Designing an antibody Fv against the DUF1566 domain-containing protein of Dulem virus 29

Target sequence: MKLTWIENKGVLIEIDGEIPHKFIVFKRDIEEKKDWWDGKKACEDIFCRMTTSQELSIIYENKEEINKLMTENGGEPLKEDFYWSSSEYSYNSAWSQSFSNGSIYRSYGKSDGNYVRPVLAF

Starting heavy and light chains, each numbered sequentially: VH: EVQLVESGGGLVQPGGSLRLSCAASGFTISSYEMHWVRQAPGKGLEWVAYIYVPILLTSYADSVKGRFTISADTSKNTAYLQMNSLRAEDTAVYYCARDPDEPTDEFILDYWGQGTLVTVSS VL: DIQMTQSPSSLSASVGDRVTITCRASQSINDALAWYQQKPGKAPKLLIYSASTLQSGVPSRFSGSRSGTDFTLTISSLQPEDFATYYCQQALALPLTFGQGTKVEIK

Here is the predicted structure of the unmutated complex.
């Protein structure tokens, strides 16, 4: 796994494997806690998307280095709070993860507010 | 009748590998969430791994991350736990358990297998 | 991780006794708590979910309750088949976490 700052975008994560996967953790959060639908739309409005739950877990596991790169390069560190994923559990709930302790919730109510860190897809 | 049957346990040396199987009957694992939970001799229960089969979403306890992999083969109605880089502290009875979507959104384990013993010793 | 602190670790009781076992969550988990019974050499069995809802087929002498982050399993009149080890489990978030267990022994 390789982490690289990309000027004006954020932290590129490259995952080696049979099928390489890569995505850019955007340099900042969507500006307020959003319900799930507004968060999804806000990402789309800036030509990004929400993370999947698996991507969110990868970001959490590498939070310290990502935040170091963000701080060093003028990006916004990930907060010690809940973040939305695009992974739905039901019509009214989706997966979310606490970045304070890493706990993963499968049935977080979509009408509640969480932070959103957009990712750039390739 | 819902049944879960674990197999594949045995004696293995530290650093070795084992693959556990959880054969399900009475329900289709493609529609359910599955967990592995272990219990060291004379000790309490420890959650190990989770898979949400419909989208292949996985999660692991910190103690096994990077060493264990949960998977499912829907054509065989079977979940698996691939255990690599085994350590003495992995010695336990390993249970697979079913997590239903009803009647609650909470993570509950309504059916358990009989367990399979894994012993990691020189 | 959400930690579950279960007490007591063991207790001795006679048939007919009222038995109370407690769990405390390290943070709010709402009603997302399950109780399991495990007999020697057997897999755990779900007794109660959502703090107070009995699983189908579980005798009515078992009950669960919540006060804030404190949860209680009560057996109103202990029967011979109830001598076992009991575990609580927070059911809100991964990783799932269990209490340390309470062994209920014959006096």
């Amino acid at each position: 796994m390789k982490l690289t700052w990309i000027e004006n975008k954020g932290v590129l994560i490259e995952i080696d494997g049979e099928i390489p996967h890569k995505f850019i953790v955007f340099k900042r959060d969507i500006e307020e806690k959003k319900d799930w639908w507004d968060g999804k739309k806000a990402c789309e409005d800036i030509f990004c998307r929400m993370t999947t739950s698996q991507e969110l877990s990868i970001i959490y596991e590498n939070k310290e280095e990502i935040n170091k790169l963000m701080t060093e390069n003028g990006g916004e560190p990930l907060k010690e709070d809940f973040y939305w994923s695009s992974s739905e559990y039901s019509y009214n709930s989706a997966w979310s993860q606490s970045f304070s302790n890493g706990s993963i919730y499968r049935s977080y109510g979509k009408s509640d507010g969480n932070y959103v860190r957009p990712v750039l897809a390739f | 009748e819902v049944q879960l049957v674990e197999s594949g346990g045995g004696l293995v040396q530290p650093g070795g590998s084992l693959r556990l199987s959880c054969a399900a009957s009475g329900f289709t694992i493609s529609s359910y969430e599955m967990h592995w939970v272990r219990q060291a001799p004379g000790k309490g229960l420890e959650w190990v791994a989770y898979i949400y089969v419909p989208i292949l979403l996985t999660s692991y306890a910190d103690s096994v991350k990077g060493r264990f992999t949960i998977s499912a083969d829907t054509s065989k109605n079977t979940a698996y736990l691939q255990m690599n880089s085994l350590r003495a502290e992995d010695t336990a009875v390993y249970y697979c358990a079913r997590d239903p979507d009803e009647p609650t959104d909470e993570f509950i384990l309504d059916y358990w297998g009989q367990g399979t013993l894994v012993t990691v010793s020189s | 991780d959400i930690q579950m602190t279960q007490s007591p670790s063991s207790l001795s009781a006679s048939v007919g006794d009222r038995v109370t076992i407690t769990c405390r969550a390290s943070q709010s988990i709402n009603d997302a708590l399950a109780w399991y019974q495990q007999k020697p050499g057997k897999a755990p069995k779900l007794l109660i979910y959502s703090a107070s809802t009995l699983q189908s087929g579980v005798p009515s002498r078992f009950s669960g309750s919540r006060s804030g982050t404190d949860f209680t399993l009560t057996i109103s009149s202990l029967q011979p088949e109830d001598f076992a080890t009991y575990y609580c489990q927070q059911a809100l978030a991964l990783p799932l976490t269990f209490g340390q267990g309470t062994k209920v022994e014959i006096k």

All structures and binding effects described here are computed, and none has been measured.

1. Problem: How does light L92V/A93F, in CDR-L3, compare with the starting design, the first parent? Solution: The variant ranks lower. It shortens one hydrophobic side chain and greatly enlarges the next, but neither design can be placed reliably on the target, so no contact explains the result.

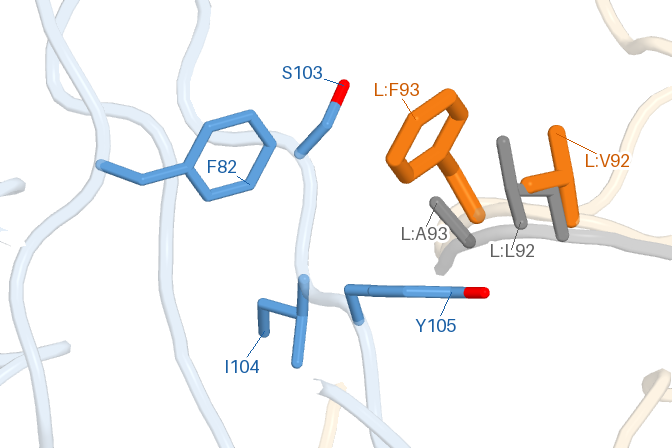
Light L92V/A93F near target Ser103, Ile104 and Tyr105, with old side chains gray, new ones orange and target residues blue. Throughout, dashed lines are the polar contacts of just the one model drawn; the text goes by what most predictions agree on, which may be fewer bonds.

2. Problem: What does heavy T58L in CDR-H2 do together with light L94F in CDR-L3? Solution: The pair is computed to be unfavorable. Both mutations add hydrophobic bulk, yet the binding position remains uncertain and neither can be singled out.

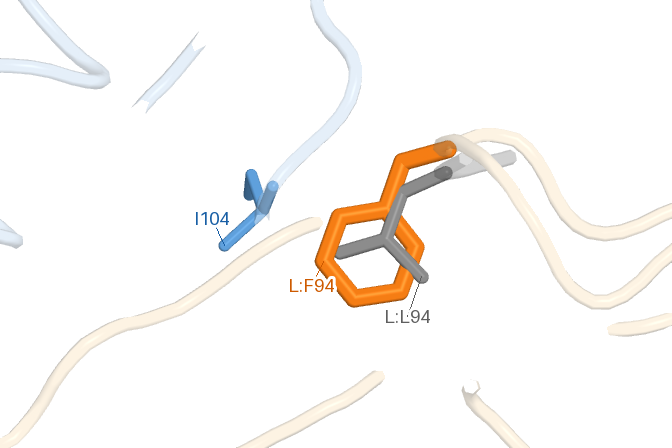
Light L94F near target Ile104, with the parent laid onto the variant's pose.

3. Problem: What follows from heavy D110L, which replaces an acid with a hydrophobic residue in CDR-H3? Solution: Predicted affinity rises sharply, and the variant becomes the parent. The antibody now has a defined position on the target, although heavy Leu110 itself makes no lasting contact there. The effect is presumably indirect, perhaps through the shape of the loop whose base it occupies.

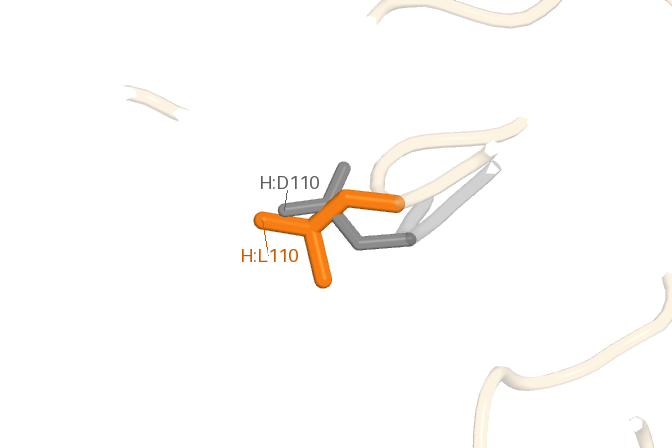
Heavy D110L, with no target residue near enough to be drawn.

4. Problem: How does heavy D105G in CDR-H3 fare with light L92I? Solution: The prediction is essentially level, and the parent stays. Heavy Asp105 rests against target Ser107, whereas glycine only grazes target Tyr89, Arg106 and Ser107. Light Ile92 lies against target Tyr105, as the leucine does. Unless the effects cancel, the aspartate contributes little and either branched hydrophobe suits the tyrosine ring.

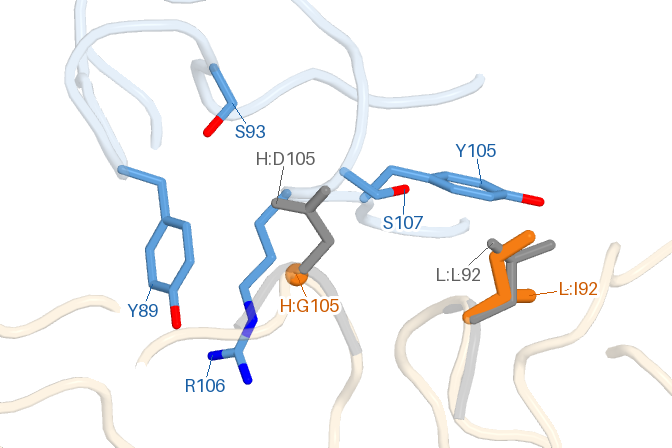
Heavy D105G and light L92I beside target Tyr89, Tyr105, Arg106 and Ser107.

5. Problem: What happens with two lysines, heavy Y52K in CDR-H2 and light L92K? Solution: This variant comes out behind in the prediction. Heavy Tyr52 meets both target Tyr89 and Trp95, while lysine keeps only Trp95. Light Lys92 still touches target Tyr105, but the backbone hydrogen bond from heavy Ile55 to target Gln54 disappears. Flexible, charged side chains may cover these aromatic surfaces less well, though the cost cannot be divided between them.

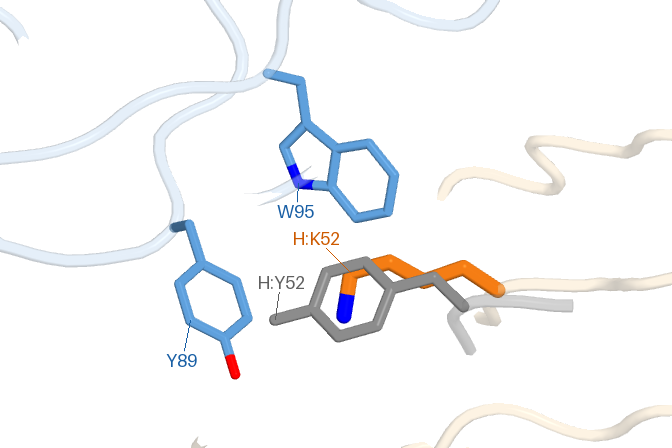
Heavy Y52K beside target Tyr89 and Trp95.

6. Problem: What is the effect of heavy L57D/F107R, in CDR-H2 and CDR-H3? Solution: Predicted affinity falls steeply, and the complex loses its defined arrangement. In the parent, heavy Leu57 touches target Ser53 and Trp95, and heavy Phe107 touches target Trp95 and Arg106. The pair puts charges in place of two nonpolar neighbors of the tryptophan and may bring like charges together at Arg106. Either change could be responsible.

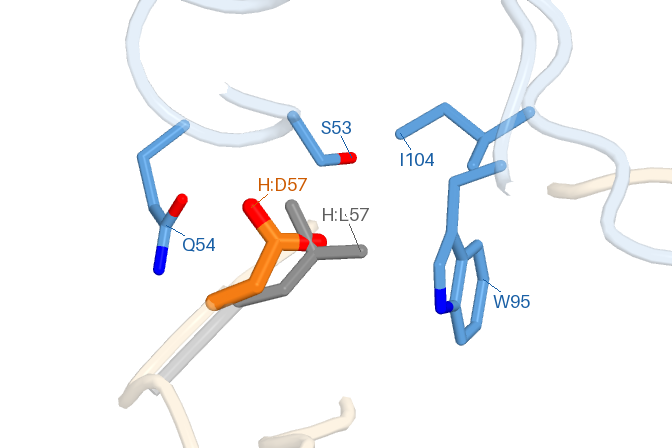
Heavy L57D near target Ser53, Gln54, Trp95 and Ile104, with the variant laid onto the parent's pose.

7. Problem: How does light L94W fare alone? Solution: It ranks far lower. Light Leu94 nestles against target Ile104, and the two share a hydrogen bond between their backbones. With tryptophan, no dependable placement remains. The large indole probably cannot fit while the backbones stay close enough to bond.

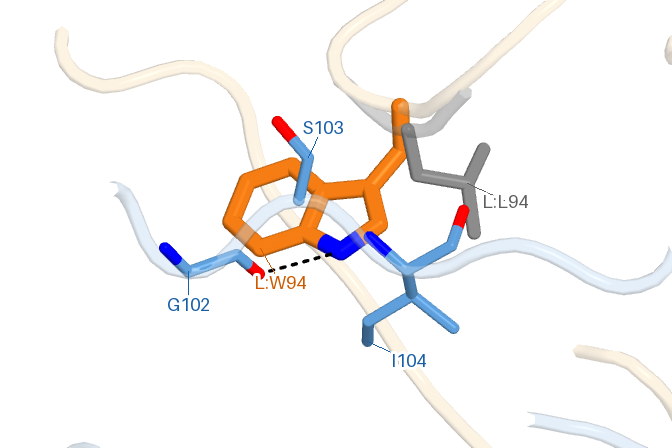
Light L94W beside target Gly102, Ser103 and Ile104.

8. Problem: What comes of heavy Y52W/I55Y, two larger side chains in CDR-H2? Solution: The change is computed to be unfavorable. Heavy Trp52 keeps target Tyr89 and Trp95 and also reaches Glu88, but heavy Tyr55 loses the backbone bond to target Gln54 and finds no regular partner. Heavy Pro103 also parts from target Tyr89, and light Leu94 no longer rests on target Ile104. The added bulk may shift the antibody enough to loosen other loops.

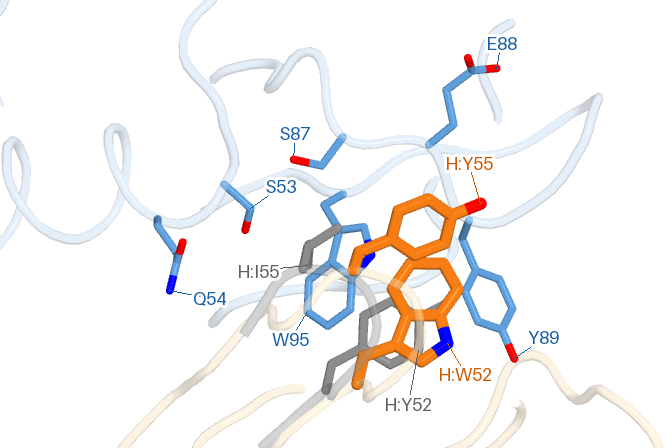
Heavy Y52W/I55Y near target Gln54, Glu88, Tyr89 and Trp95.

9. Problem: Where does heavy I55P/F107Y rank? Solution: It comes out far behind in the prediction, with no trustworthy binding position. Proline restricts the backbone where heavy Ile55 bonds to target Gln54, and tyrosine adds a hydroxyl to the ring lying against target Trp95 and Arg106. Either could disturb the fit.

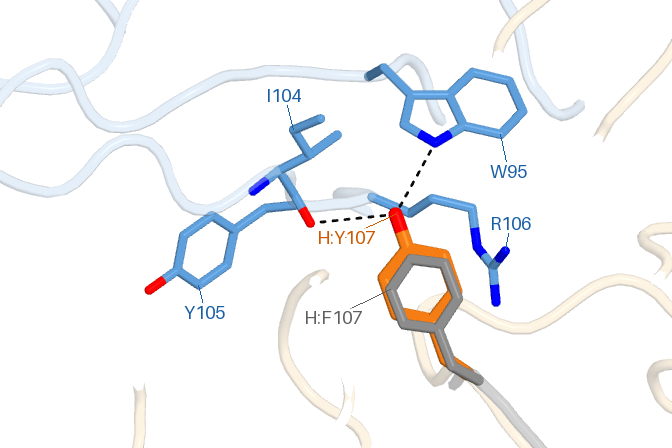
Heavy F107Y among target Trp95, Ile104, Tyr105 and Arg106.

10. Problem: What does heavy D105Q, from an acid to a longer neutral amide, do alone? Solution: Predicted affinity hardly moves, and the parent is retained. Heavy Gln105 keeps the contact with target Ser107 and gains a backbone hydrogen bond to target Arg106. As the glycine variant suggested, a negative charge seems unnecessary here, and the extra bond brings no evident benefit.

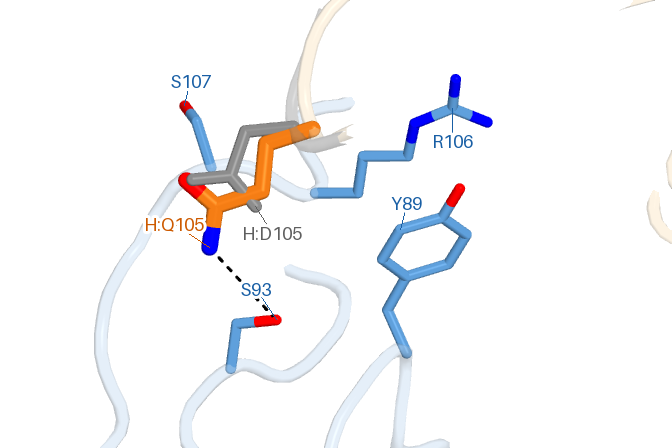
Heavy D105Q near target Tyr89, Arg106 and Ser107.

11. Problem: How does heavy P103E/D105P, which rearranges proline and acid within CDR-H3, compare? Solution: It ranks higher, and both mutations are carried forward. Heavy Pro103 sits against target Tyr89, whereas glutamate only brushes Tyr89 and Ser90. Heavy Pro105 keeps target Ser107 and forms a backbone bond to target Arg106. Glutamine made the same contacts without a gain, so they alone do not explain it. Moving the proline may favor the loop's bound shape, but neither mutation is tested separately.

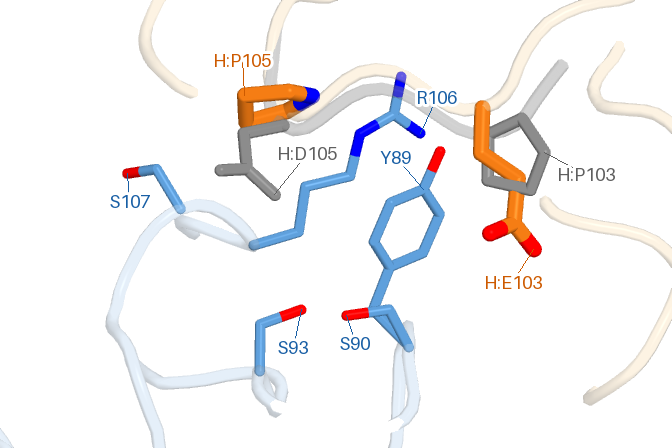
Heavy P103E/D105P near target Tyr89, Ser90, Arg106 and Ser107.

12. Problem: What results from heavy L57F with light Q27Y in CDR-L1? Solution: The two designs rank about equally, so the parent stands. Heavy Phe57 keeps the leucine's contacts with target Ser53, Gln54 and Trp95 and adds Ile104. Light residue 27 only skims target Asn101 and Tyr105 in either form. The backbone bond to target Gln54 passes from heavy Ile55 to heavy Thr58, and heavy Glu103 settles against target Tyr89. However, heavy Pro105 loses its bond to target Arg106, and heavy Phe107 leaves target Trp95. Gains and losses appear to balance.

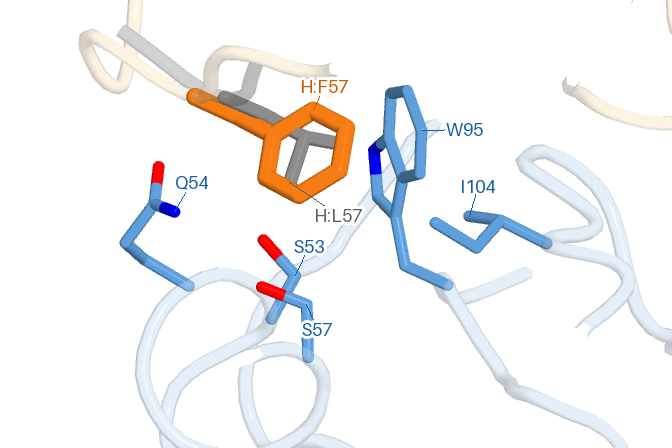
Heavy L57F beside target Ser53, Gln54, Trp95 and Ile104.

13. Problem: What about heavy I55A/F107Y? Solution: Predicted affinity falls. Heavy Ala55 makes no persistent contact, and the bond to target Gln54 is gone. Heavy Tyr107 stays against target Arg106 and hydrogen-bonds to target Trp95 and the backbone of Ile104. Yet neither it nor heavy Tyr50 retains close packing with Trp95, and heavy Pro105 loses its bond to Arg106. The new polar contacts apparently fail to repay these losses. Since Tyr107 permits a defined complex here, the collapse with I55P/F107Y may owe more to proline, although the parents differ.

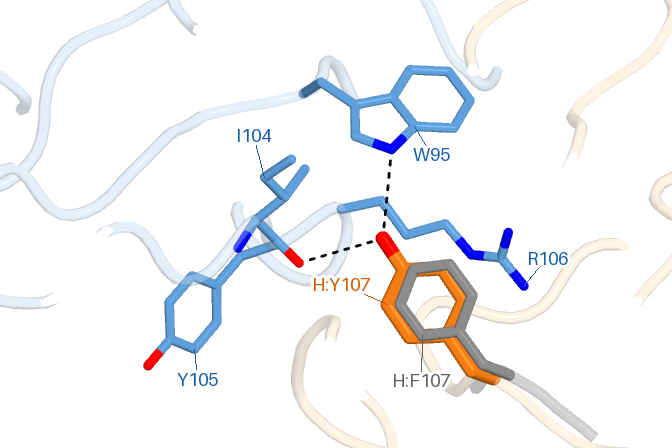
Heavy F107Y near target Trp95, Ile104, Tyr105 and Arg106.

14. Problem: How does heavy Y52W/I55V fare, with a smaller residue beside the tryptophan? Solution: The variant ranks lower. Heavy Trp52 again adds target Glu88 to Tyr89 and Trp95, while heavy Val55 gives up the bond to target Gln54 and stays disengaged. Heavy Leu57 loses Gln54 too, and light Leu94 no longer packs with target Ile104. That last loss occurs in both Trp52 variants, which casts suspicion on the tryptophan, though both also replace Ile55.

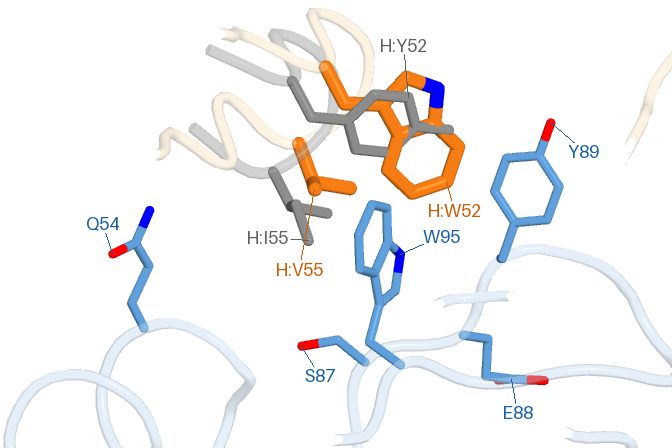
Heavy Y52W/I55V near target Gln54, Glu88, Tyr89 and Trp95.

15. Problem: What do heavy V53P in CDR-H2 and heavy D99E in CDR-H3 do together? Solution: The pair is computed to be favorable, and both are kept. Heavy Asp99 has no stable partner on the target, but glutamate, one carbon longer, forms a salt bridge with target Arg106. Heavy residue 53 stays out of contact, though proline may reshape its loop. Heavy Ile55 gains target Trp95 but loses its bond to Gln54, and heavy Leu57 gains target Ile104. Heavy Tyr50 loses a hydrogen bond to target Arg106, and heavy Tyr52 leaves target Tyr89. The salt bridge and new hydrophobic contacts plausibly outweigh the losses, but neither mutation can take sole credit.

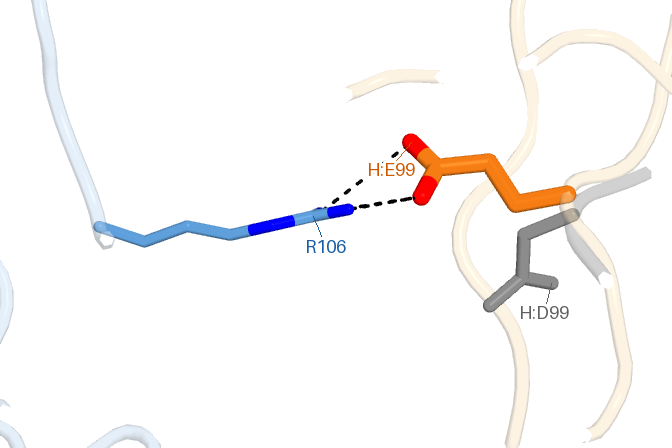
Heavy D99E beside target Arg106.

The best design carries heavy V53P/D99E/P103E/D105P/D110L and an unchanged light chain. It ranks far above the start, with a moderately confident predicted interface.

Final sequences: VH: EVQLVESGGGLVQPGGSLRLSCAASGFTISSYEMHWVRQAPGKGLEWVAYIYPPILLTSYADSVKGRFTISADTSKNTAYLQMNSLRAEDTAVYYCAREPDEETPEFILLYWGQGTLVTVSS VL: DIQMTQSPSSLSASVGDRVTITCRASQSINDALAWYQQKPGKAPKLLIYSASTLQSGVPSRFSGSRSGTDFTLTISSLQPEDFATYYCQQALALPLTFGQGTKVEIK

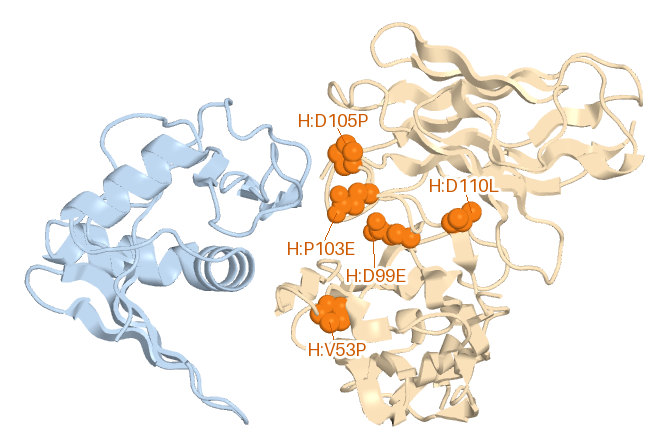
The final complex, with the target pale blue, the binder pale orange and side chains that differ from the start as orange spheres.

The predictions favor a binder that surrounds target Arg106 and Trp95. Arg106 takes salt bridges from heavy Glu33 and Glu99, backbone hydrogen bonds involving heavy residues 104 to 106, and contact with heavy Phe107. Trp95 suits aromatic and aliphatic neighbors: heavy Tyr50, Ile55, Leu57 and Phe107, with phenylalanine apparently tolerated at 57. Light Leu92 and Ala93 cover target Tyr105, while light Leu94 fits target Ile104 and bonds to its backbone. Heavy Glu103 and Thr104 engage target Tyr89, and heavy framework Lys65 pairs with target Glu61. Away from direct contact, leucine is strongly favored over aspartate at heavy 110, and prolines at heavy 53 and 105 each belong to a favorable pair.

The clearest thing to avoid is tryptophan at light 94. On the weaker evidence of paired mutations, the predictions also disfavor charges at the hydrophobic contacts around target Trp95 and Tyr105, tryptophan at heavy 52, tyrosine at heavy 107 and replacing heavy Ile55. An added contact offers little predicted benefit when it comes at the expense of the existing fit.